# Side-chain replacements in a nanobody directed at Pedobacter heme oxygenase

The target was heme oxygenase from Pedobacter: MLQEKLKASTALLHDELENLMFVKSIMQRTLNVPQYRQILLTNYLAHLYYEEQIHQSISKQLAEALNIDKRKKTDALIADLRDVNLSVANLAKKFPVAEVSIPSESFALGAMYVLEGATLGGSVIVKQLLLNPNFPRDYSFNYYNVYAKDLMKNWQQFVAVLNTLPDEEHEQAIDGANFMFSAIAQLAKQIKDLEVEKSKDN

The starting binder was a nanobody, numbered sequentially along its chain: QVQLVETGGGLVQPGGSLKLSCAASGSIFRFAFMGWYRQAPGKQRELVATMYANDSTYSEDSVKGRFTISRDNAKNTVYLQMNSLKPEDTAVYYCNAMDAFSGHDQYWGQGTQVTVSS

In silico complex, binder last:
């Protein structure tokens, strides 16, 4: 099944991204606000640069099967950025959007596997952040709860669509997943090198 | 490797109750969700109820108000309290868990039979 092929072919990149996104610090409840700000900005830019183009590259039939209009996560990320004093207007100046080319629907679905798979950690992450003494009690965590109680249902709908792809499309989907993990990892590295926490209200 | 073991199935009359248990061999805090599926003879496996790490729950409409999912973190165990059982609830019930981080690994129990008949 394609979902299992995607999991197998991206395992090393997935592990690398978990390290870059401070998952160990989240689980140990030692994450600090500057690190959280880096995680949020990385996720925001990944979705800003790629999510809409990925969604637009899905056929109408599959978009309806996925309920794709309910899978837009950018607004949740924008809301969470306010908790850490990052403004969308200032970020647009530092990180201008460039057009990206999505070469096929199967590539788009493979990239979407990465963005949708990232939501599976949200409830665990929120629990750990709420128990972490470094964090204010009033942070919203909208992105990590973007699907709320529909998380499992949305994931299963997506996997069902992935598994409808014929074998000749599997290589394109694998390429899409590898691309998306690599793109997020590059963003995480770039943001780590920047002094983003010093740019509150540019 | 995580193992899931279901217990509590059996034969019960319509209107009766059963409580299913799913014990995990390790900590359940790592799971994005942990819950129950069922499969009737000749049918596809269907979601029944799930519990997320943040304690929120989901139940299918066909069981809402009759089935309640809960957990005991100290025992690494999730429960399905099944009340007002109907013949259409007859199925093999499977425990399922999804790892939050490790490449979307899923774990399944071997299943426990629930039979509702007079």
């Amino acid at each position: 099944m394609l979902q299992e092929k995607l999991k197998a072919s991206t395992a090393l990149l997935h592990d690398e991204l978990e390290n870059l996104m401070f998952v160990k610090s989240i689980m140990q409840r030692t994450l600090n606000v500057p690190q959280y700000r880096q995680i949020l900005l990385t996720n925001y830019l990944a979705h800003l640069y790629y999510e809409e183009q990925i969604h637009q590259s899905i056929s109408k039939q599959l978009a309806e099967a996925l309920n794709i209009d309910k899978r837009k996560k950018t607004d949740a990320l924008i809301a969470d950025l306010r908790d850490v004093n990052l403004s969308v207007a200032n970020l647009a100046k530092k990180f201008p959007v460039a057009e990206v080319s999505i070469p096929s629907e199967s590539f788009a679905l493979g990239a979407m596997y990465v963005l949708e798979g990232a939501t599976l950690g949200g409830s665990v992450i929120v629990k750990q952040l709420l128990l972490n003494p470094n964090f204010p009690r009033d942070y919203s965590f909208n992105y990590y709860n973007v699907y709320a109680k529909d998380l499992m249902k949305n994931w299963q709908q997506f996997v069902a669509v992935l598994n409808t792809l014929p074998d000749e499309e599997h290589e394109q989907a694998i390429d899409g997943a590898n691309f998306m993990f690599s793109a997020i990892a590059q963003l995480a590295k770039q943001i780590k090198d920047l002094e983003v926490e010093k740019s509150k209200d540019n | 490797q995580v193992q899931l073991v279901e217990t509590g199935g059996g034969l019960v009359q319509p209107g009766g109750s059963l409580k299913l248990s799913c014990a995990a061999s390790g900590s359940i805090f790592r799971f994005a969700f942990m819950g129950w599926y069922r499969q009737a003879p000749g049918k596809q496996r269907e979601l029944v109820a799930t519990m997320y790490a943040n304690d929120s729950t989901y139940s299918e409409d066909s069981v809402k108000g009759r089935f309640t999912i809960s957990r005991d973190n100290a025992k690494n165990t999730v429960y399905l309290q099944m009340n007002s059982l109907k013949p259409e609830d007859t199925a093999v019930y499977y425990c399922n868990a999804m790892d939050a981080f490790s490449g979307h690994d899923q774990y399944w129990g071997q299943g426990t039979q629930v039979t509702v008949s007079s």

All structures and changes in binding described here were predicted, not measured.

## Round 1: A32P+T50W+Y58F

In CDR1, Ala32 lay against target Leu120 and made a backbone hydrogen bond to Ser123. In CDR2, Thr50 touched target Met152 and Tyr58 hydrogen-bonded to Lys153. The replacements were predicted to weaken binding. The complex could not be modelled reliably, so a lost backbone NH, added bulk and a missing hydroxyl all remained possible causes.

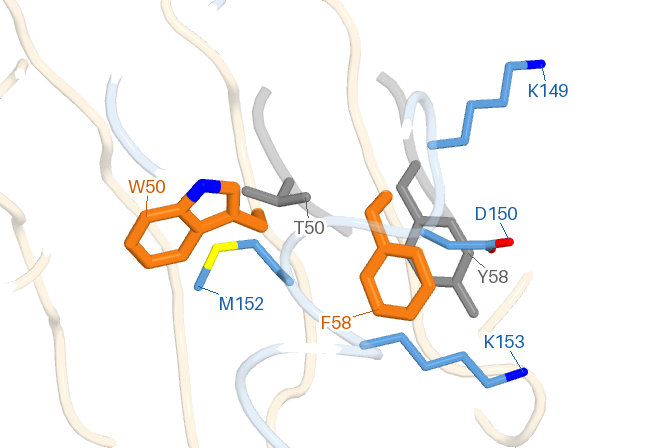
Y58F and T50W near target Lys149, Met152 and Lys153, with old side chains gray, new ones orange and target residues blue. Here and below, any dashes link polar atoms that lie close in one sampled model; the text follows the consensus of the predictions, so the two can differ.

## Round 2: A53S+S102I+D105G

Ala53 of CDR2 touched target Ser123 and Val124. In CDR3, Ser102 grazed target His14 and Glu18, while Asp105 formed a salt bridge with Lys7. Computed binding went down sharply. No dependable structure emerged, although glycine could not have preserved the salt bridge.

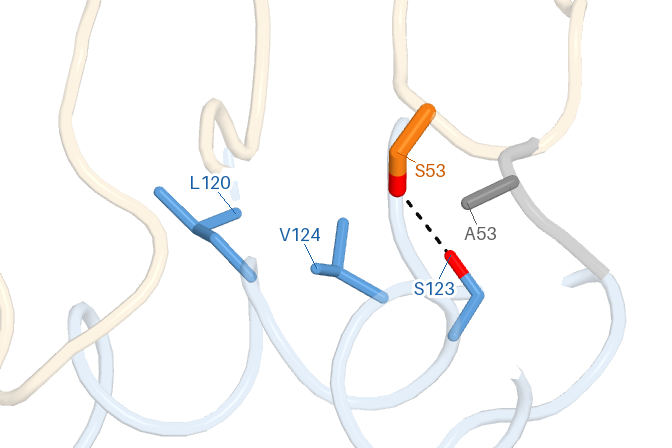
A53S near target Leu120, Ser123 and Val124.

## Round 3: F33M+H104W

Phe33 of CDR1 rested on target Met152, and His104 of CDR3 on target Gly117, Leu120 and Trp155. This pair was expected to enhance affinity and became the parent sequence. Met33 additionally reached target Leu120 and Leu151. Trp104 spread across target His14, Tyr113, Val114, Gly117, Leu120 and Phe181, and hydrogen-bonded to the Gly117 backbone. The indole probably filled this largely nonpolar pocket better, though either replacement could have contributed.

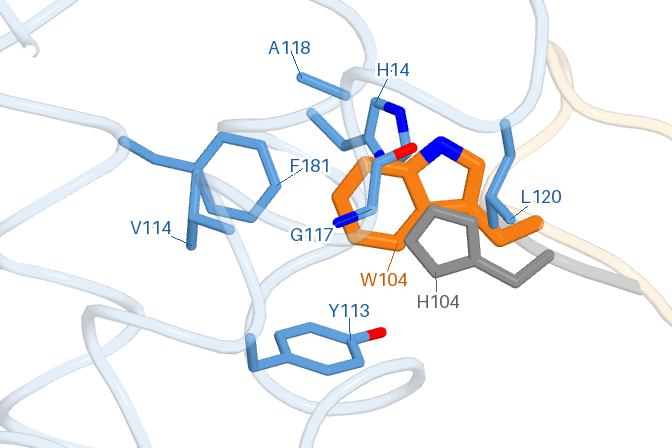
H104W among target His14, Tyr113, Val114, Gly117, Leu120 and Phe181.

## Round 4: A100P

Ala100 of CDR3 touched target Leu120. Proline was predicted to be beneficial and was carried forward. It contacted both Leu120 and Gly121, and binder Phe31 gained target Met27, although binder residues 32 and 53 lost contacts with Ser123. The ring may have steadied the loop while adding nonpolar surface.

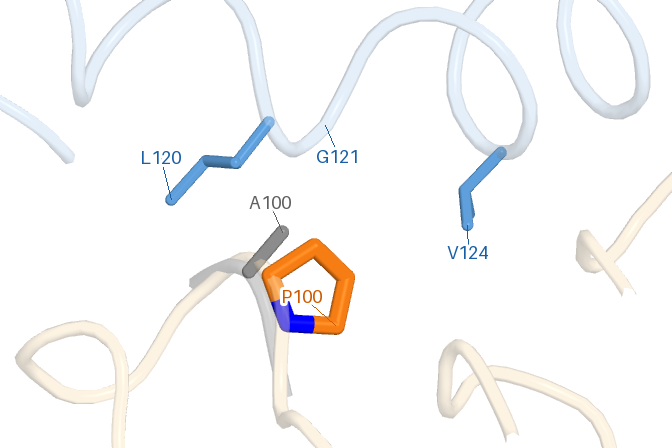
A100P beside target Leu120, Gly121 and Val124.

## Round 5: F101E+G103W+Q106T

Within CDR3, Phe101 nestled among target Val23, Met27, Gly121, Val124 and Ile125. Gly103 only skirted target Lys7, His14 and Tyr113, and Gln106 hydrogen-bonded to Gln156. The combination was expected to reduce affinity greatly. Glu101 scarcely met target Glu18 and Met27, Trp103 lay against Val23 and Ala118, and Thr106 lost the hydrogen bond. Offering a carboxylate to a hydrophobic patch was plausibly costly, but was not tested alone.

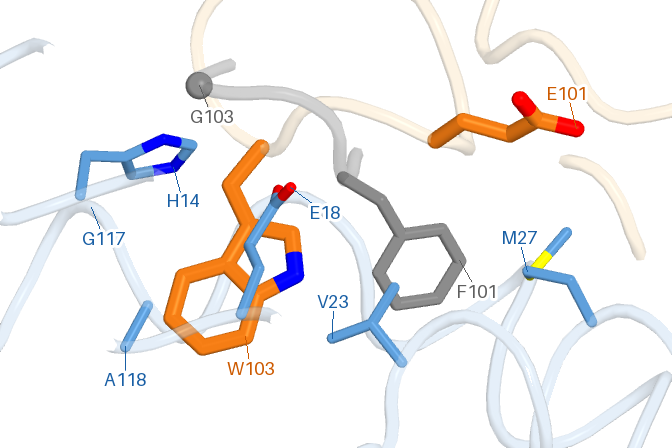
G103W and F101E near target Glu18, Val23, Met27 and Ala118, with the old binder laid onto the new pose.

## Round 6: T57S+F101W+D105N

Thr57 of CDR2 brushed target Lys149, Phe101 occupied its hydrophobic patch, and Asp105 paired with target Lys7. These replacements were predicted to be very harmful. Ser57 made no lasting contact, Trp101 kept most of the patch but lost Val23, and Asn105 held Lys7 by a hydrogen bond only. A poorer ring fit or the lost charge may have outweighed the chemical similarity of these replacements.

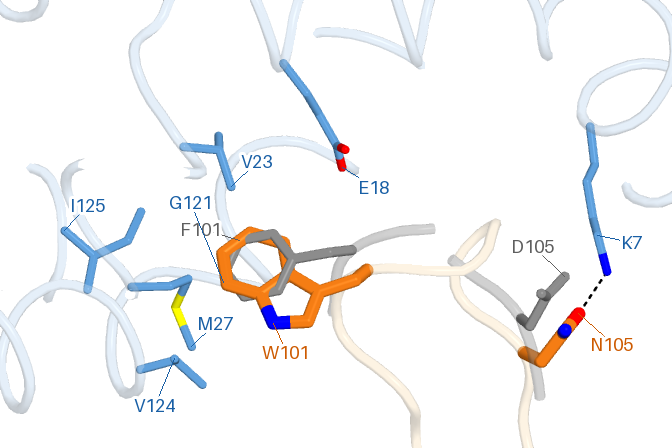
F101W and D105N with target Lys7, Val23, Met27, Val124 and Ile125.

## Round 7: Y52W

Tyr52 of CDR2 lay against target Lys149, Leu151 and Met152 and hydrogen-bonded to their backbone. Tryptophan was predicted to weaken binding severely. Its placement was uncertain, but the result suggested that an aromatic ring was not enough, and that tyrosine's shape and hydroxyl suited this stretch of backbone.

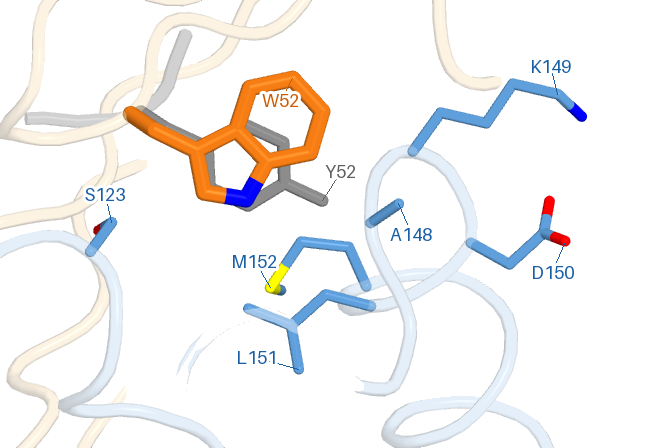
Y52W near target Lys149, Leu151 and Met152.

## Round 8: A53V+Y58D

Ala53 touched target Val124, while Tyr58 now lay along target Lys149 and Lys153. Computed binding fell steeply. Val53 gained no new partner, Asp58 retained only Lys149, and binder Asn54 lost target Ser123. A short carboxylate may have been a poor substitute for a ring spanning the lysines, or valine may have crowded its site.

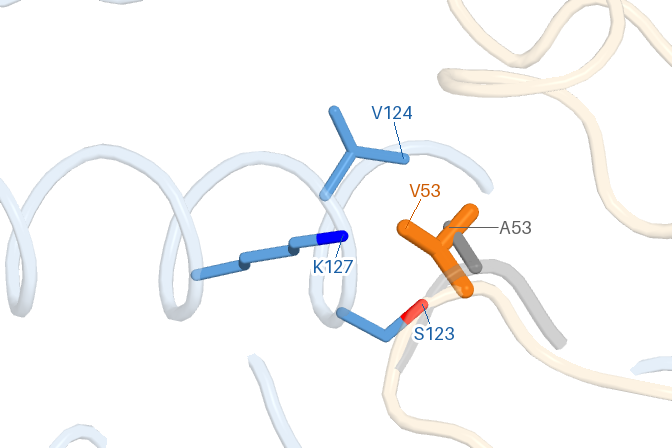
A53V beside target Ser123, Val124 and Lys127.

## Round 9: S56L+S102R

Ser56 of CDR2 touched target Lys149, and the backbone of Ser102 hydrogen-bonded to target Glu18. The pair was predicted to strengthen binding and entered the parent sequence. Leu56 covered both Ala148 and Lys149 in a target loop, while Arg102 only grazed Glu18, and binder Phe101 regained a backbone hydrogen bond to target His14. Added nonpolar contact and a positive charge near acidic residues were both plausible contributors.

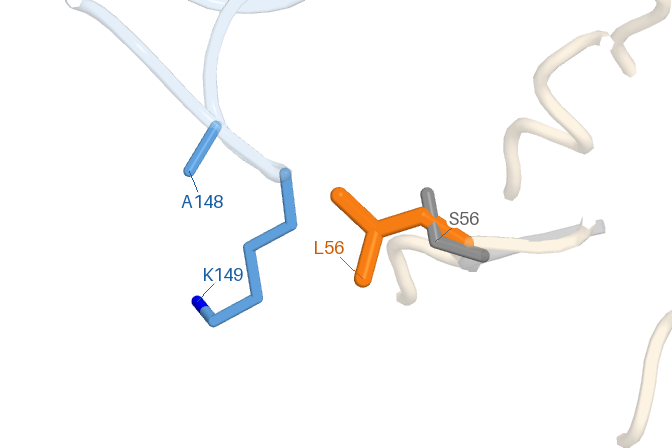
S56L against target Ala148 and Lys149.

## Round 10: M33W

Met33 contacted target Leu120 and Met152. Tryptophan here was predicted to be strongly deleterious. It kept both partners and added Leu151, but binder Ala53 lost a backbone hydrogen bond to target Lys127, and Trp104 lost target Phe181. The rigid ring may have displaced other parts of the interface where flexible methionine could adapt.

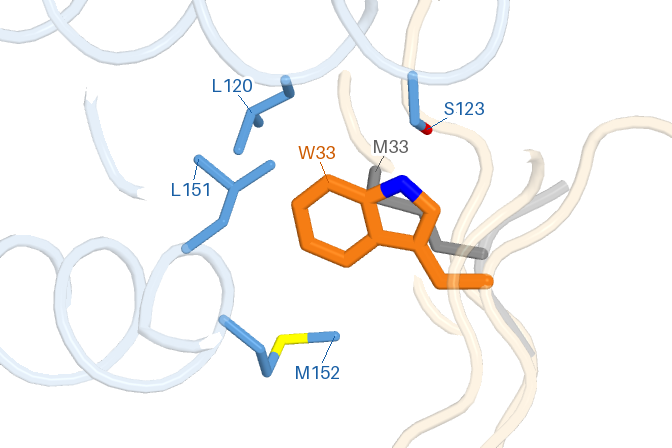
M33W among target Leu120, Leu151 and Met152.

## Round 11: Y52E+N54I

Tyr52 held the backbone of target Lys149, Leu151 and Met152, and nearby Asn54 touched target Ser123. Replacing both was expected to reduce affinity substantially. The model gave no trustworthy contacts, but glutamate lacks the ring and would ordinarily be unable to donate a hydrogen bond to backbone carbonyls.

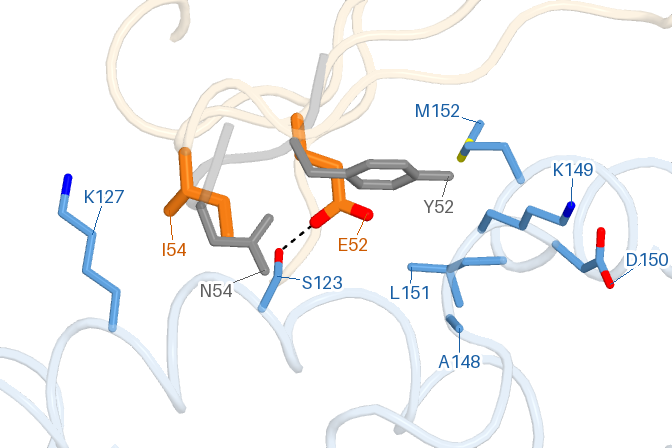
Y52E and N54I near target Ser123, Lys149, Leu151 and Met152.

## Round 12: Y52V+R102F

Tyr52 had the same partners in the parent sequence, and Arg102 lay at the edge of target Glu18. Computed binding dropped a long way. Again the complex was not reliably placed. Valine offered neither tyrosine's reach nor its hydroxyl, although Phe102 may have shared the cost.

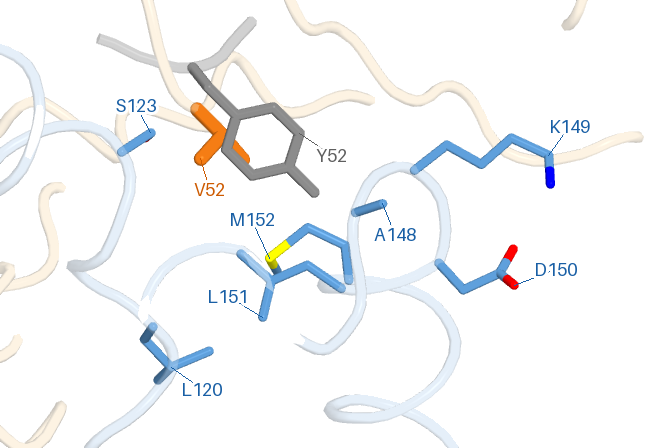
Y52V near target Lys149, Leu151 and Met152.

## Round 13: M33F+P100A+W104Y

Met33 touched target Leu120 and Met152, Pro100 touched target Leu120 and Gly121, and Trp104 filled its pocket, now including Trp155. The set was predicted to be highly deleterious. Phe33 kept only Met152, while Ala100 met Val124 and made a backbone hydrogen bond with Gly121. Tyr104 lost Val114, Phe181 and the hydrogen bond to Gly117. Incomplete filling of the pocket probably added to the cost of undoing A100P.

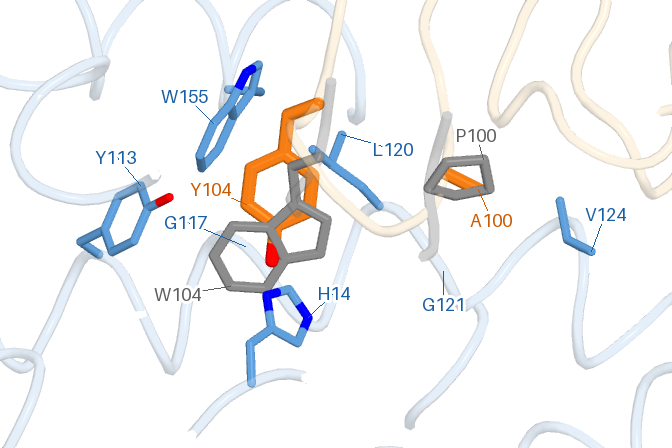
W104Y and P100A with target His14, Tyr113, Gly117, Gly121, Val124 and Trp155.

## Round 14: G103F

Gly103 made only glancing contact with target Lys7, His14 and Tyr113. Phenylalanine was predicted to be harmful. It settled against His14, but neighbouring binder Trp104 lost target Phe181. Glycine's small size or backbone freedom may have helped seat the tryptophan.

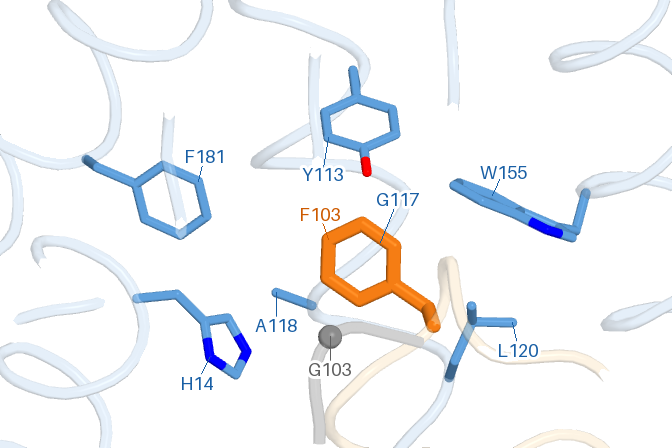
G103F near target His14, Tyr113 and Phe181, with the old binder laid onto the new pose.

## Round 15: Y58W+G103E

Tyr58 spanned target Lys149 and Lys153, and Gly103 still had little contact. The replacements were predicted to weaken binding. Trp58 kept both lysines, and binder Arg102 gained salt bridges to target Asp15 and Glu18. However, Glu103 pressed against target Leu120 and Trp155, and binder Trp104 lost His14. A charged side chain on this nonpolar surface may have disturbed CDR3.

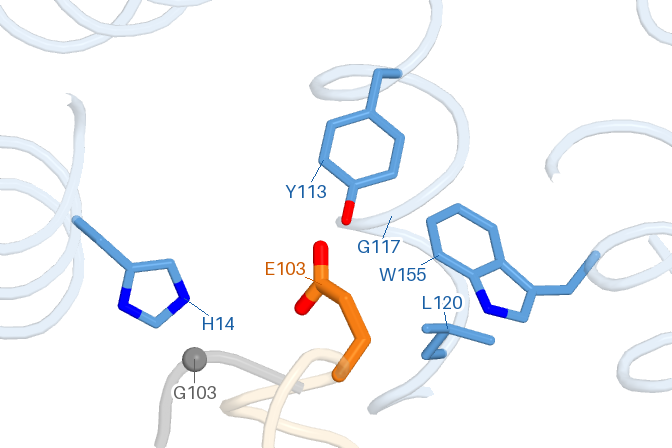
G103E near target His14, Leu120 and Trp155, with the old binder laid onto the new pose.

## Round 16: A32G+T57I+D99E

Neither Ala32 nor Asp99 of CDR3 had a persistent target contact by this stage, and Thr57 merely brushed target Lys149. Together the replacements were predicted to be helpful, and they were retained. None gained a contact of its own. Elsewhere, binder Ala53 engaged target Ser123 and Pro100 reached Val124, while Phe31 and Met33 lost contacts. These shifts did not clearly explain the gain.

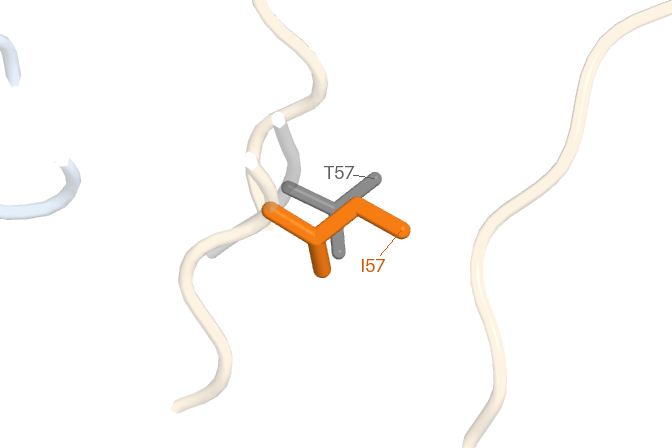
T57I, with no target residue close enough to be drawn.

## Round 17: P100A+R102S+W104H

Pro100 touched target Val124, Arg102 now formed a salt bridge with target Asp15, and Trp104 occupied its pocket. Restoring the starting residues was expected to reduce affinity. Ala100 kept Val124 and hydrogen-bonded to the Gly121 backbone, but Ser102 lacked the salt bridge. His104 kept the bond to Gly117 while resting only on His14 and Leu120. Lost pocket filling, charge pairing and loop rigidity could each have mattered.

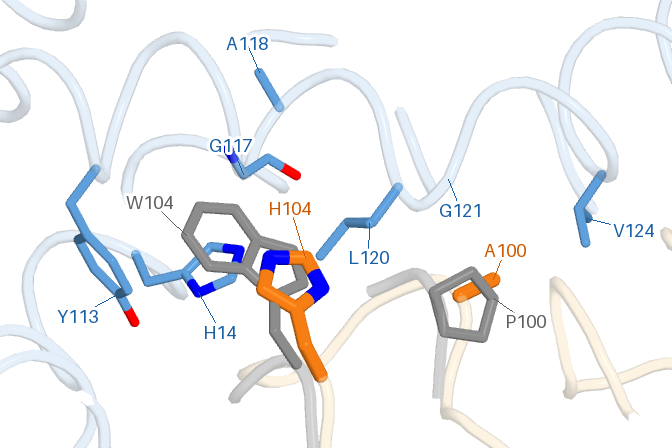
W104H and P100A with target His14, Gly117, Leu120, Gly121 and Val124.

## The final design and the target's preferences

The best design came from round 16 and carried A32G+F33M+S56L+T57I+D99E+A100P+S102R+H104W: QVQLVETGGGLVQPGGSLKLSCAASGSIFRFGMMGWYRQAPGKQRELVATMYANDLIYSEDSVKGRFTISRDNAKNTVYLQMNSLKPEDTAVYYCNAMEPFRGWDQYWGQGTQVTVSS

It was predicted to bind far more strongly than the starting nanobody, with a confidently modelled interface.

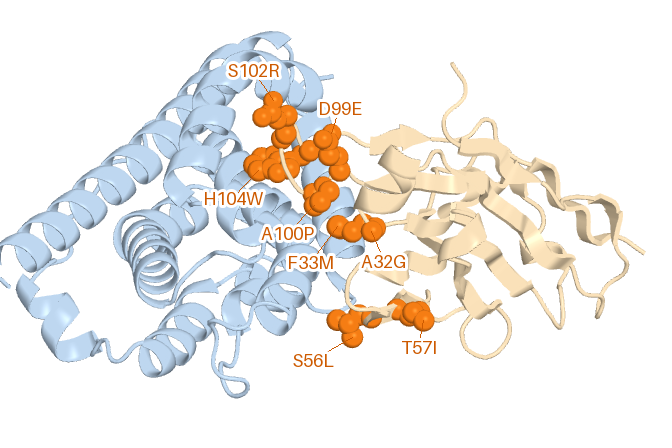
The final complex, with the target pale blue, the binder pale orange and side chains differing from the start as orange spheres.

The predictions favored a CDR3 with tryptophan at 104, filling the target pocket around Tyr113, Val114, Leu120, Trp155 and Phe181, and phenylalanine at 101, covering target Val23, Met27, Val124 and Ile125. Single replacements supported proline at 100 and glycine at 103. Arg102 and Asp105 complemented target Asp15 and Lys7, although neither was tested alone.

Around target Ala148 to Lys153, the predictions favored tyrosine at binder position 52 for its backbone hydrogen bonds and flexible methionine at 33. With less direct evidence, they also favored leucine at 56 and tyrosine at 58, along with alanine at 53 beside target Val124. They disfavored replacing Tyr52, putting bulky rings at 33 or 103, shrinking Trp104, and placing carboxylates against nonpolar surfaces. New contacts did not improve computed binding in the variants where Trp104 lost part of its seating in the pocket.